# Editing a minibinder against a Falsigemmobacter META domain protein

The target was a META domain-containing protein from Falsigemmobacter, or possibly one domain of it. The binding site combined a patch of strands with neighbouring loops, and the binder was a helical protein of 85 residues. All structures and binding effects described here were computed rather than measured.

Target sequence: MLRPFLPAALLLTLALPGFAQTAPTAAPQAPAAPAAFGQTLSGAEWKVTRLTALSRIEGEAPGISFGKDARVSGSSGCNRYMGGYSQDGQSLTFTELAGTMMACPPQRMELEQQMLGALGQVKGFLITPGGALELYGDTGLLLRAER

Starting binder: MDERERRERLLDEIFKFLRFLQEISQRLVENGADPTETAKNFFYFSRFYQSFFYENFEIDEEDYRRFARFQLEFFDFLLEESERN

A model of the two together, with the target as the first chain:
Amino acid sequence: MLRPFLPAALLLTLALPGFAQTAPTAAPQAPAAPAAFGQTLSGAEWKVTRLTALSRIEGEAPGISFGKDARVSGSSGCNRYMGGYSQDGQSLTFTELAGTMMACPPQRMELEQQMLGALGQVKGFLITPGGALELYGDTGLLLRAER
Amino acid sequence: MDERERRERLLDEIFKFLRFLQEISQRLVENGADPTETAKNFFYFSRFYQSFFYENFEIDEEDYRRFARFQLEFFDFLLEESERN
């Protein structure tokens, strides 16, 4: 029924054609303009000034601190959170986040839901010439923060 | 026993248990457990007991502050441990 050699043969053929590939197919895309220069994610806490899913932020602004060893922490507006992030050029993702689970008034819980939801959708970032952080996902701008 | 006394007794027992869980969690992290994973487990149980209390009694501002203070203090410990590694 199953040919025990089929997978191996396929793998060998794929390896041979040189992938050659060829190579540098991807090159053109990643290079964030000076990733080292645009890498100012770490430093003072970023205070969120806009969440695209909300018309405005009421109450205490959520925060994002990028720490050592690709660690991140902050405030969602109600709870505190911690976790990791991964950065490659302008690509950015947040890894599994954990946090306190306090109960807050409904407006603060909505802020938290939208903040944490936005973080889960992030795929990239920009830091503007004015120094603002902008986080982007597949739908466009998710949030903007300042420090 | 009246309702207020029963409420206070339940609250004290909840915090006694949560403090026990905190001590175990702290010892695990000091012995190498991952602080982020420990945070997920600890705050899940903290929320369970907090929600149980809120669903059965009217809470006041002091109750809220007691739960919040407890969680924030331990969160700060776990965050500091996560930054050491």

At the start, binder helix 2 followed the target loop from E96 to A103, with binder K40 forming a salt bridge to target E96 and binder F43 lying over target G99 and T100. Helix 3 spanned this loop and the strand surface around target M82. Each design was made from the template, meaning the best design up to that point, and compared with it.

## The M82 patch and the loop backbone

Design 1, F15->E + T36->I + L72->N, was predicted to be about neutral for binding. On helix 2, I36 rested against target M82, which threonine had only grazed. On helix 3, N72 exchanged leucine's packing against target M102 for a hydrogen bond to target R80. Position 15, on helix 1, had no stable target contact. Gains and losses may have cancelled, and the template was unchanged.

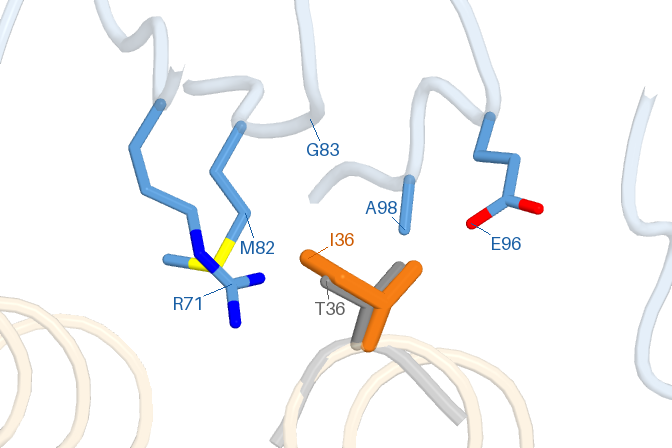
T36->I near target M82 and E96, with the old binder laid onto the new pose, the old side chain gray, the new one orange and target residues blue. Each close-up shows one of several predicted models, with close polar atoms joined by dashes; only those that persist from model to model count as bonds in the text.

On prediction, design 2, T36->H + Q71->N, would bind more weakly. No reliable bound arrangement emerged, and the edits were dropped. In the template, Q71 on helix 3 hydrogen-bonded to the backbone of target M101. Asparagine keeps the amide but is one carbon shorter and may not have reached, although H36 could also have contributed.

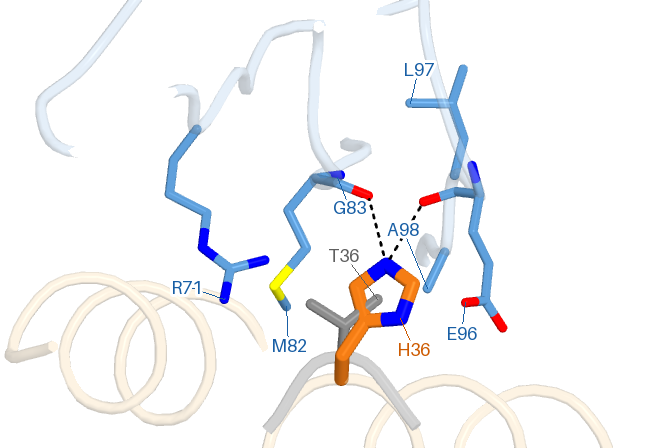
T36->H among target R71, M82, E96 and A98.

According to the structural model, design 3, F43->Y + Y64->F + L79->F, decreased binding. Its placement was uncertain. The edits added a hydroxyl to the ring over target G99 and T100, removed one near target A103, and enlarged the side chain against target S73 and M82. Any of these could have disturbed the fit.

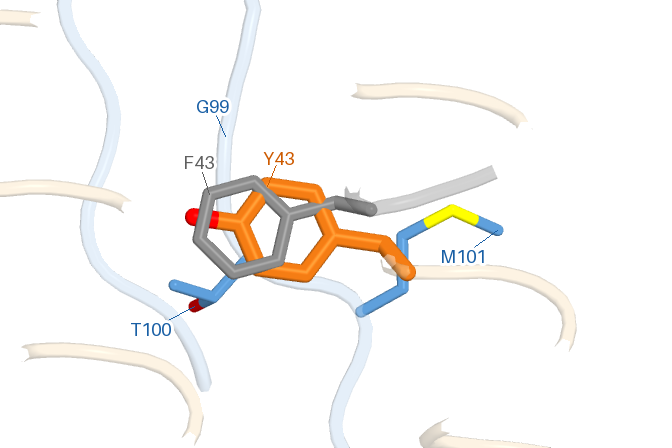
F43->Y beside target G99, T100 and M101.

Design 4, K40->N + Q71->M, was a large predicted loss for binding. The model could not settle on a complex. Asparagine lacks the charge for the salt bridge to target E96, and methionine lacks the amide that bonded to the target M101 backbone, so the binder probably lost polar anchors along the loop.

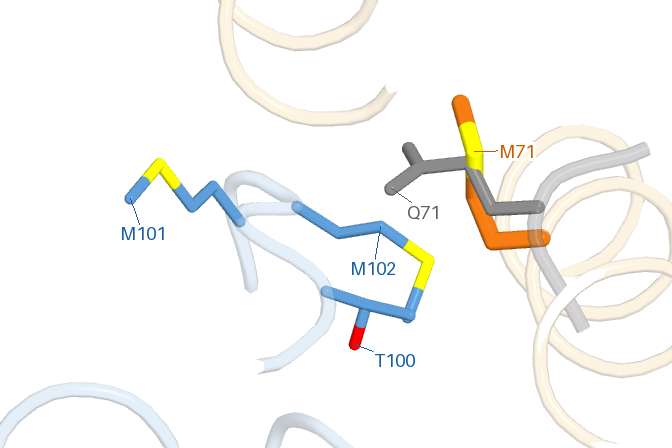
Q71->M beside target T100, M101 and M102.

The prediction for design 5, T36->I + S82->E, was stronger binding. Both original side chains had only brushed the target. In a shifted pose, I36 packed against target M82, G83 and E96, and binder E82 on helix 3 formed a salt bridge with target R71, while binder L79 left target S73. Added nonpolar contact and charge pairing may both have helped. This design became the template.

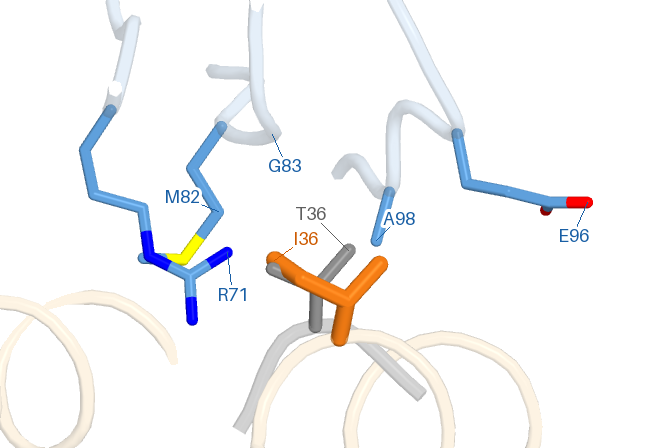
T36->I near target M82, G83 and E96, with the old binder laid onto the new pose.

In the model, design 6, F45->Q + Q71->L, greatly decreased binding. No dependable pose was found. Leucine cannot supply a side-chain hydrogen bond to the target M101 backbone. F45 had packed against the binder's own L16, so a polar replacement may also have loosened the helical bundle.

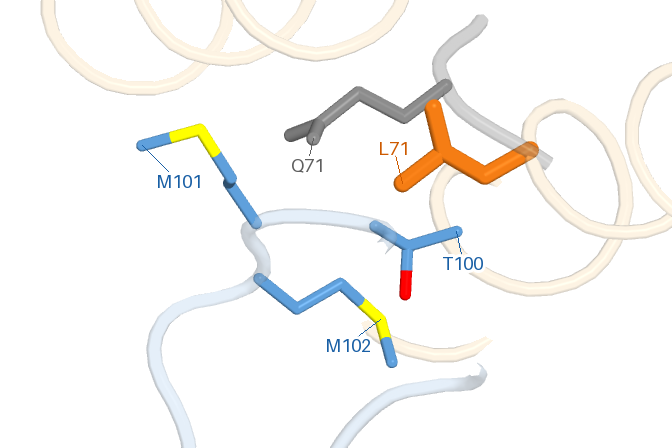
Q71->L next to target T100, M101 and M102.

## Packing across the strands and loop

Design 7, I36->W + K40->R + F43->Y, came out as a heavy loss in predicted binding. Its contacts could not be assigned with confidence. Each edit enlarged a helix 2 side chain already touching the target, so crowding against target M82 and the loop was plausible, even though arginine preserved the positive charge facing target E96.

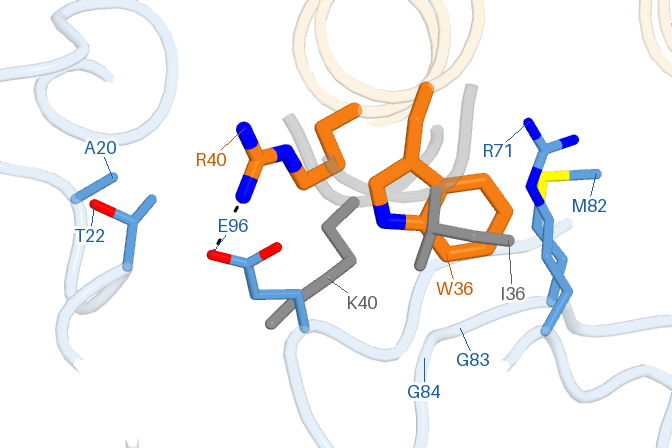
I36->W + K40->R with target residues including R71, M82, G83 and E96.

As computed, design 8, Y49->R + F75->K, would make binding much weaker. The binder could not be placed reliably. F75 on helix 3 had covered target R80, Y81, M82 and T100, bridging strand and loop. Lysine would remove that broad aromatic surface and bring a positive charge near target R80. Y49 had no lasting target contact, but its replacement may have mattered too.

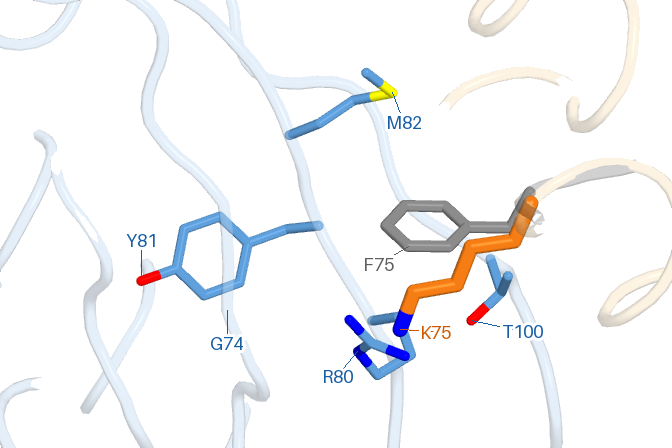
F75->K near target R80, Y81, M82 and T100, with the variant laid onto the earlier design's pose.

Design 9, F48->Q + L72->I, sharply decreased modelled binding. The complex was poorly defined. L72 had lain against target M102, and isoleucine, which branches closer to the backbone, may have fitted less well. F48 had no steady partner on the target, so any effect there was probably through the binder's fold.

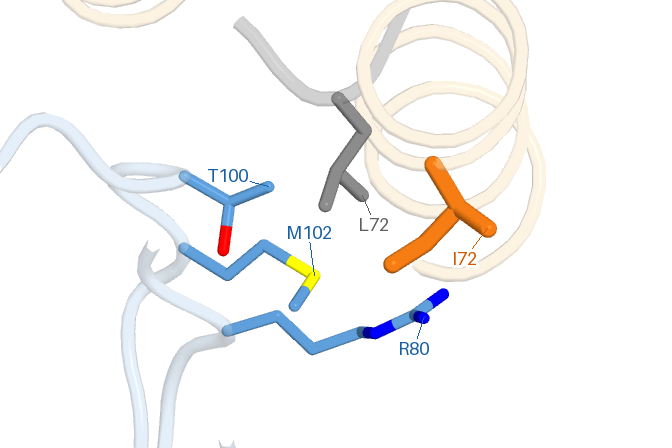
L72->I among target R80, T100 and M102.

## The loop from G99 to A103

Design 10, F43->L + Y64->D, was a major predicted loss. No trustworthy pose remained. Target G99 has no side chain, leaving backbone that a flat ring such as binder F43 can cover, perhaps better than leucine can. On helix 3, Y64 had packed against target A103 and hydrogen-bonded to its backbone, a reach that aspartate was unlikely to match.

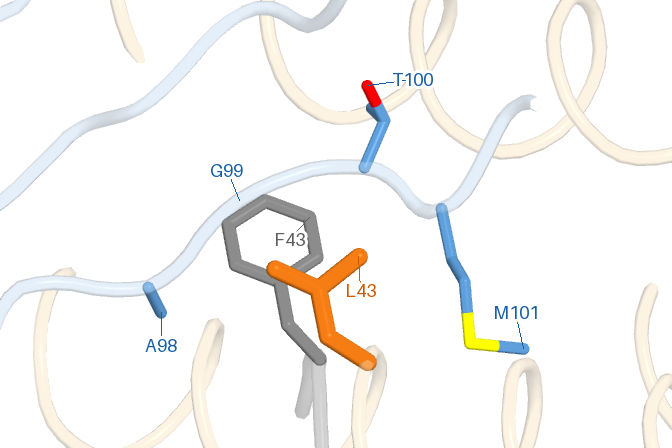
F43->L beside target A98, G99, T100 and M101.

On prediction, design 11, E37->V + R47->L, would weaken binding. The edits, both on helix 2, removed a negative charge near target E96 and shortened the side chain resting on target M101. Relief of charge repulsion would ordinarily help, and without a reliable pose the decline remained unexplained.

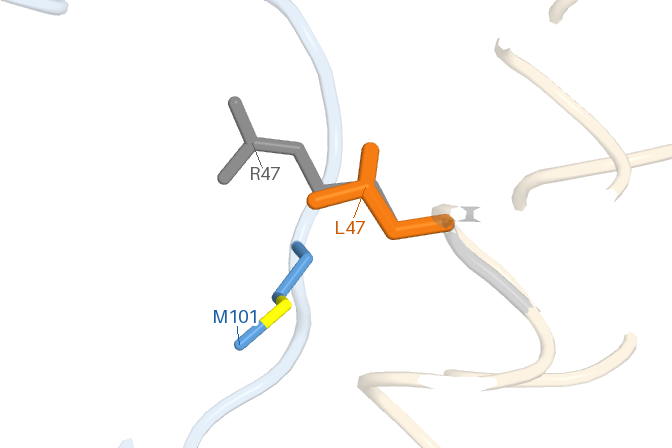
R47->L beside target M101, with the variant laid onto the earlier design's pose.

According to the structural model, design 12, P35->L + Y44->G + R47->G, greatly increased binding. L35 made no stable target contact and the glycines only skimmed target M101, but binder Q50 regained the hydrogen bond to that residue's backbone seen in the starting design. Removing bulk may have let the loop seat better, or replacing proline may have altered the start of helix 2. All these edits passed into the new template.

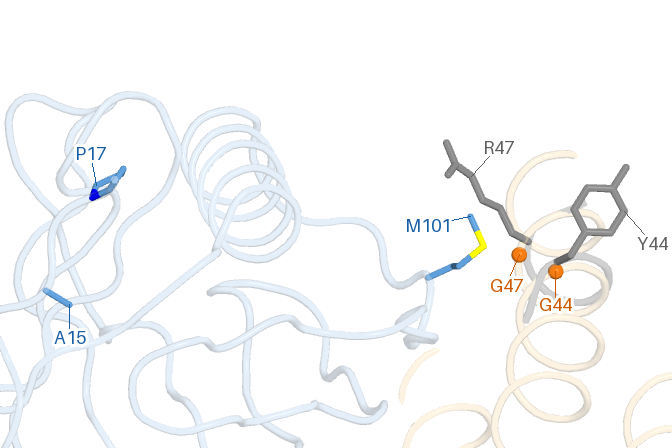
Y44->G + R47->G with target M101, A15 and P17.

Design 13, A39->M + F43->N, amounted to a large loss in computed binding. Its bound position was unresolved. The small, polar asparagine probably could not replace the ring over target G99 and T100, while methionine added bulk close to target A98.

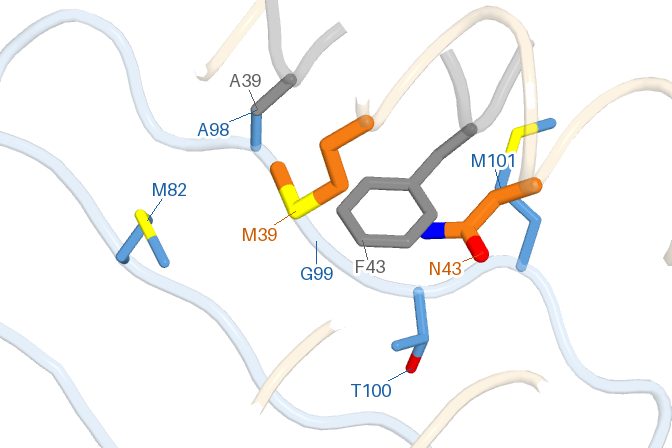
A39->M + F43->N near target A98, G99 and T100.

## Helix 3 and the rim of the site

Design 14, N41->V + Y64->N + L72->N, was expected to bind more weakly. N64 lost tyrosine's hydrogen bond to the target A103 backbone. N72 bonded to target R80, as in design 1, but gave up leucine's packing against target R80 and M102. Position 41 stayed out of steady contact. The new polar bond apparently did not repay the losses.

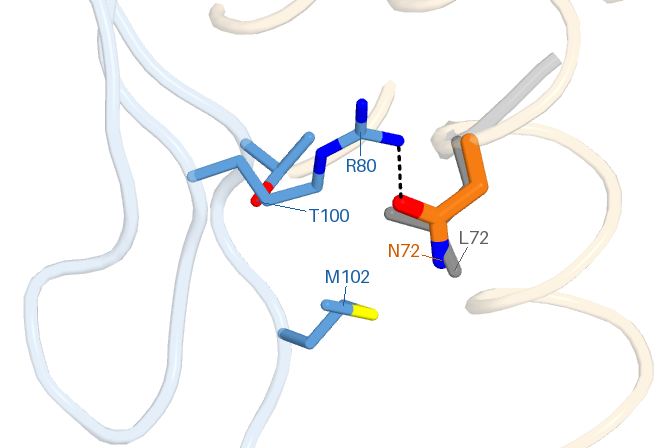
L72->N among target R80, T100 and M102.

In the model, design 15, L78->I + E83->K, strongly decreased binding. I78 still touched target M82, whereas K83 lost the backbone hydrogen bond that E83 had made with target K68. Charge reversal near that lysine was a plausible cause, although the altered branching at position 78 could not be excluded.

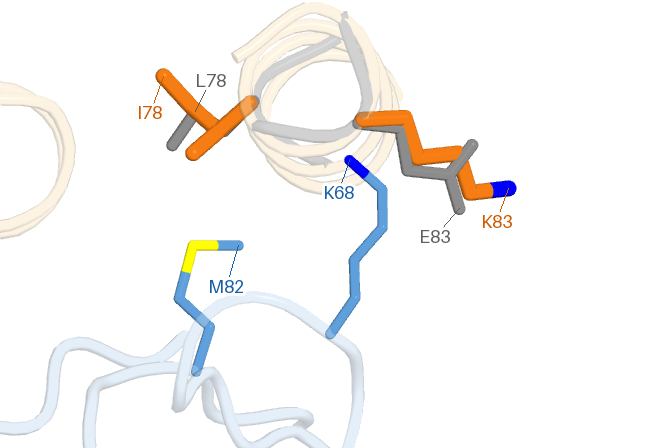
L78->I + E83->K near target M82 and K68, with the old binder laid onto the new pose.

Design 16, R27->K + Y64->Q, was essentially neutral for predicted binding. Position 27 on helix 1 had no steady target contact before or after. Q64 lost the hydrogen bond to target A103, which suggested that this bond was dispensable and did not alone explain designs 10 and 14. The template stayed as it was.

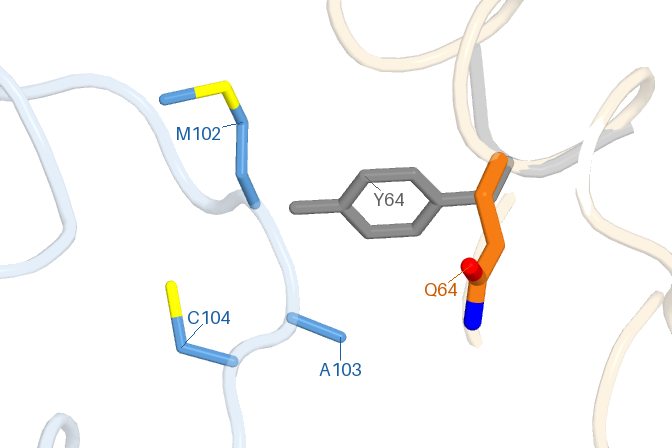
Y64->Q near target M102, A103 and C104.

On prediction, design 17, F43->Y + L72->Y, would make binding far weaker. Y43 still covered target G99 and T100. Y72 left target M102, packed against target R80 and T100, and hydrogen-bonded to the backbone of target C78, while binder Q50, Y64 and F67 gained contact with target M102. These contacts did not account for the decline.

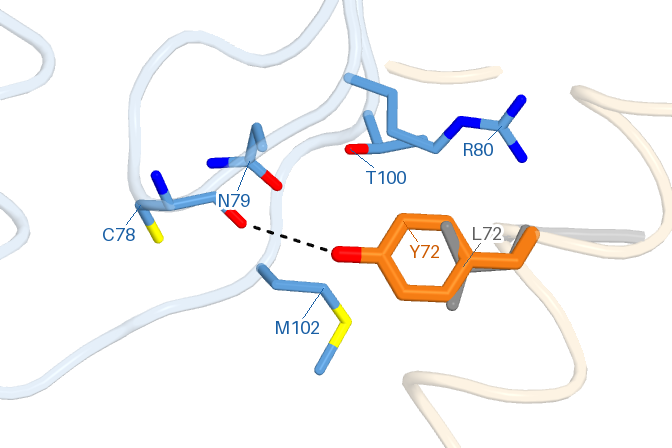
L72->Y among target C78, R80, T100 and M102.

Design 18, A68->I + L78->M, greatly decreased modelled binding. I68 and M78 kept their respective target partners, M102 and M82. However, binder L72 lost contact with target M102, and binder Q50 lost its bond to the target M101 backbone. Extra bulk at position 68 may have displaced the loop, though that edit was not tested alone.

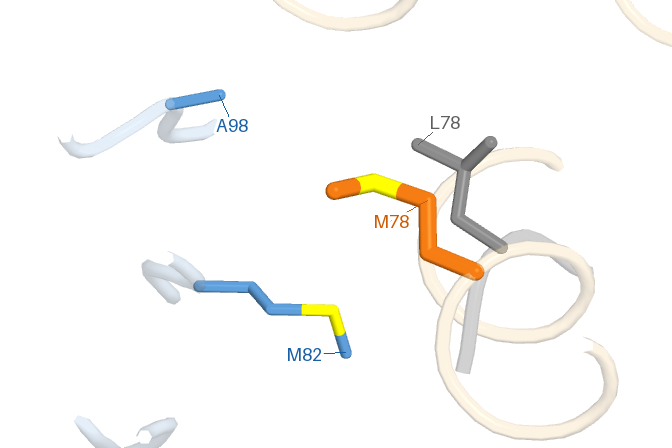
L78->M beside target M82 and A98.

Design 19, E37->K + G44->K, was a predicted gain for binding. On helix 2, position 37 still had no stable target contact and position 44 still only grazed target M101, so direct contacts offered no explanation. A more positive surface may have suited nearby target E96. The result also suggested that position 44 did not need to be small. Both edits were kept.

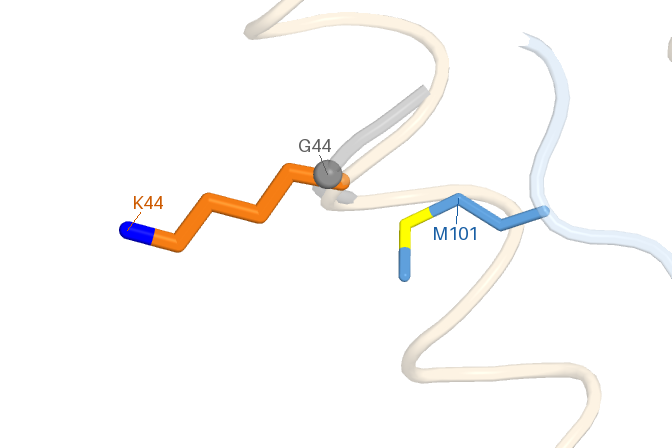
G44->K beside target M101.

## The interface as a whole

Design 19 was the best overall, with predicted binding far better than at the start and a confidently modelled interface. It carried P35->L + T36->I + E37->K + Y44->K + R47->G + S82->E.

Final binder: MDERERRERLLDEIFKFLRFLQEISQRLVENGADLIKTAKNFFKFSGFYQSFFYENFEIDEEDYRRFARFQLEFFDFLLEEEERN

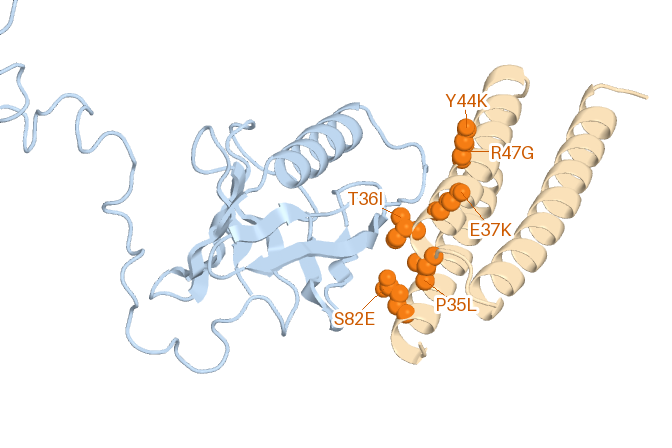
The whole final complex, with the target pale blue, the binder pale orange and side chains that differ from the start as orange spheres.

The predictions favored a closely fitted nonpolar centre: binder F43 over target G99 and T100, binder F75 between strand and loop, binder I36, L78 and L79 around target M82, and binder A68 and L72 against target M102. They also favored glutamines at binder positions 50 and 71 to hydrogen-bond with the target M101 backbone. Complementary charges lined the rim, where binder K40, E82 and E83 paired with target E96, R71 and K68, respectively. Binder L35, K37, K44 and G47 were favored only as parts of combined edits, and position 64 tolerated glutamine.

The changes to avoid, on these predictions, were replacing binder F43 or Q71, putting a positive charge at position 75 or 83, and enlarging or rebranching the side chains already fitted against target M82 and M102. Because edits came in groups, each of these cautions is an inference, best supported at positions 43 and 71, where every design with a replacement was predicted to bind less well.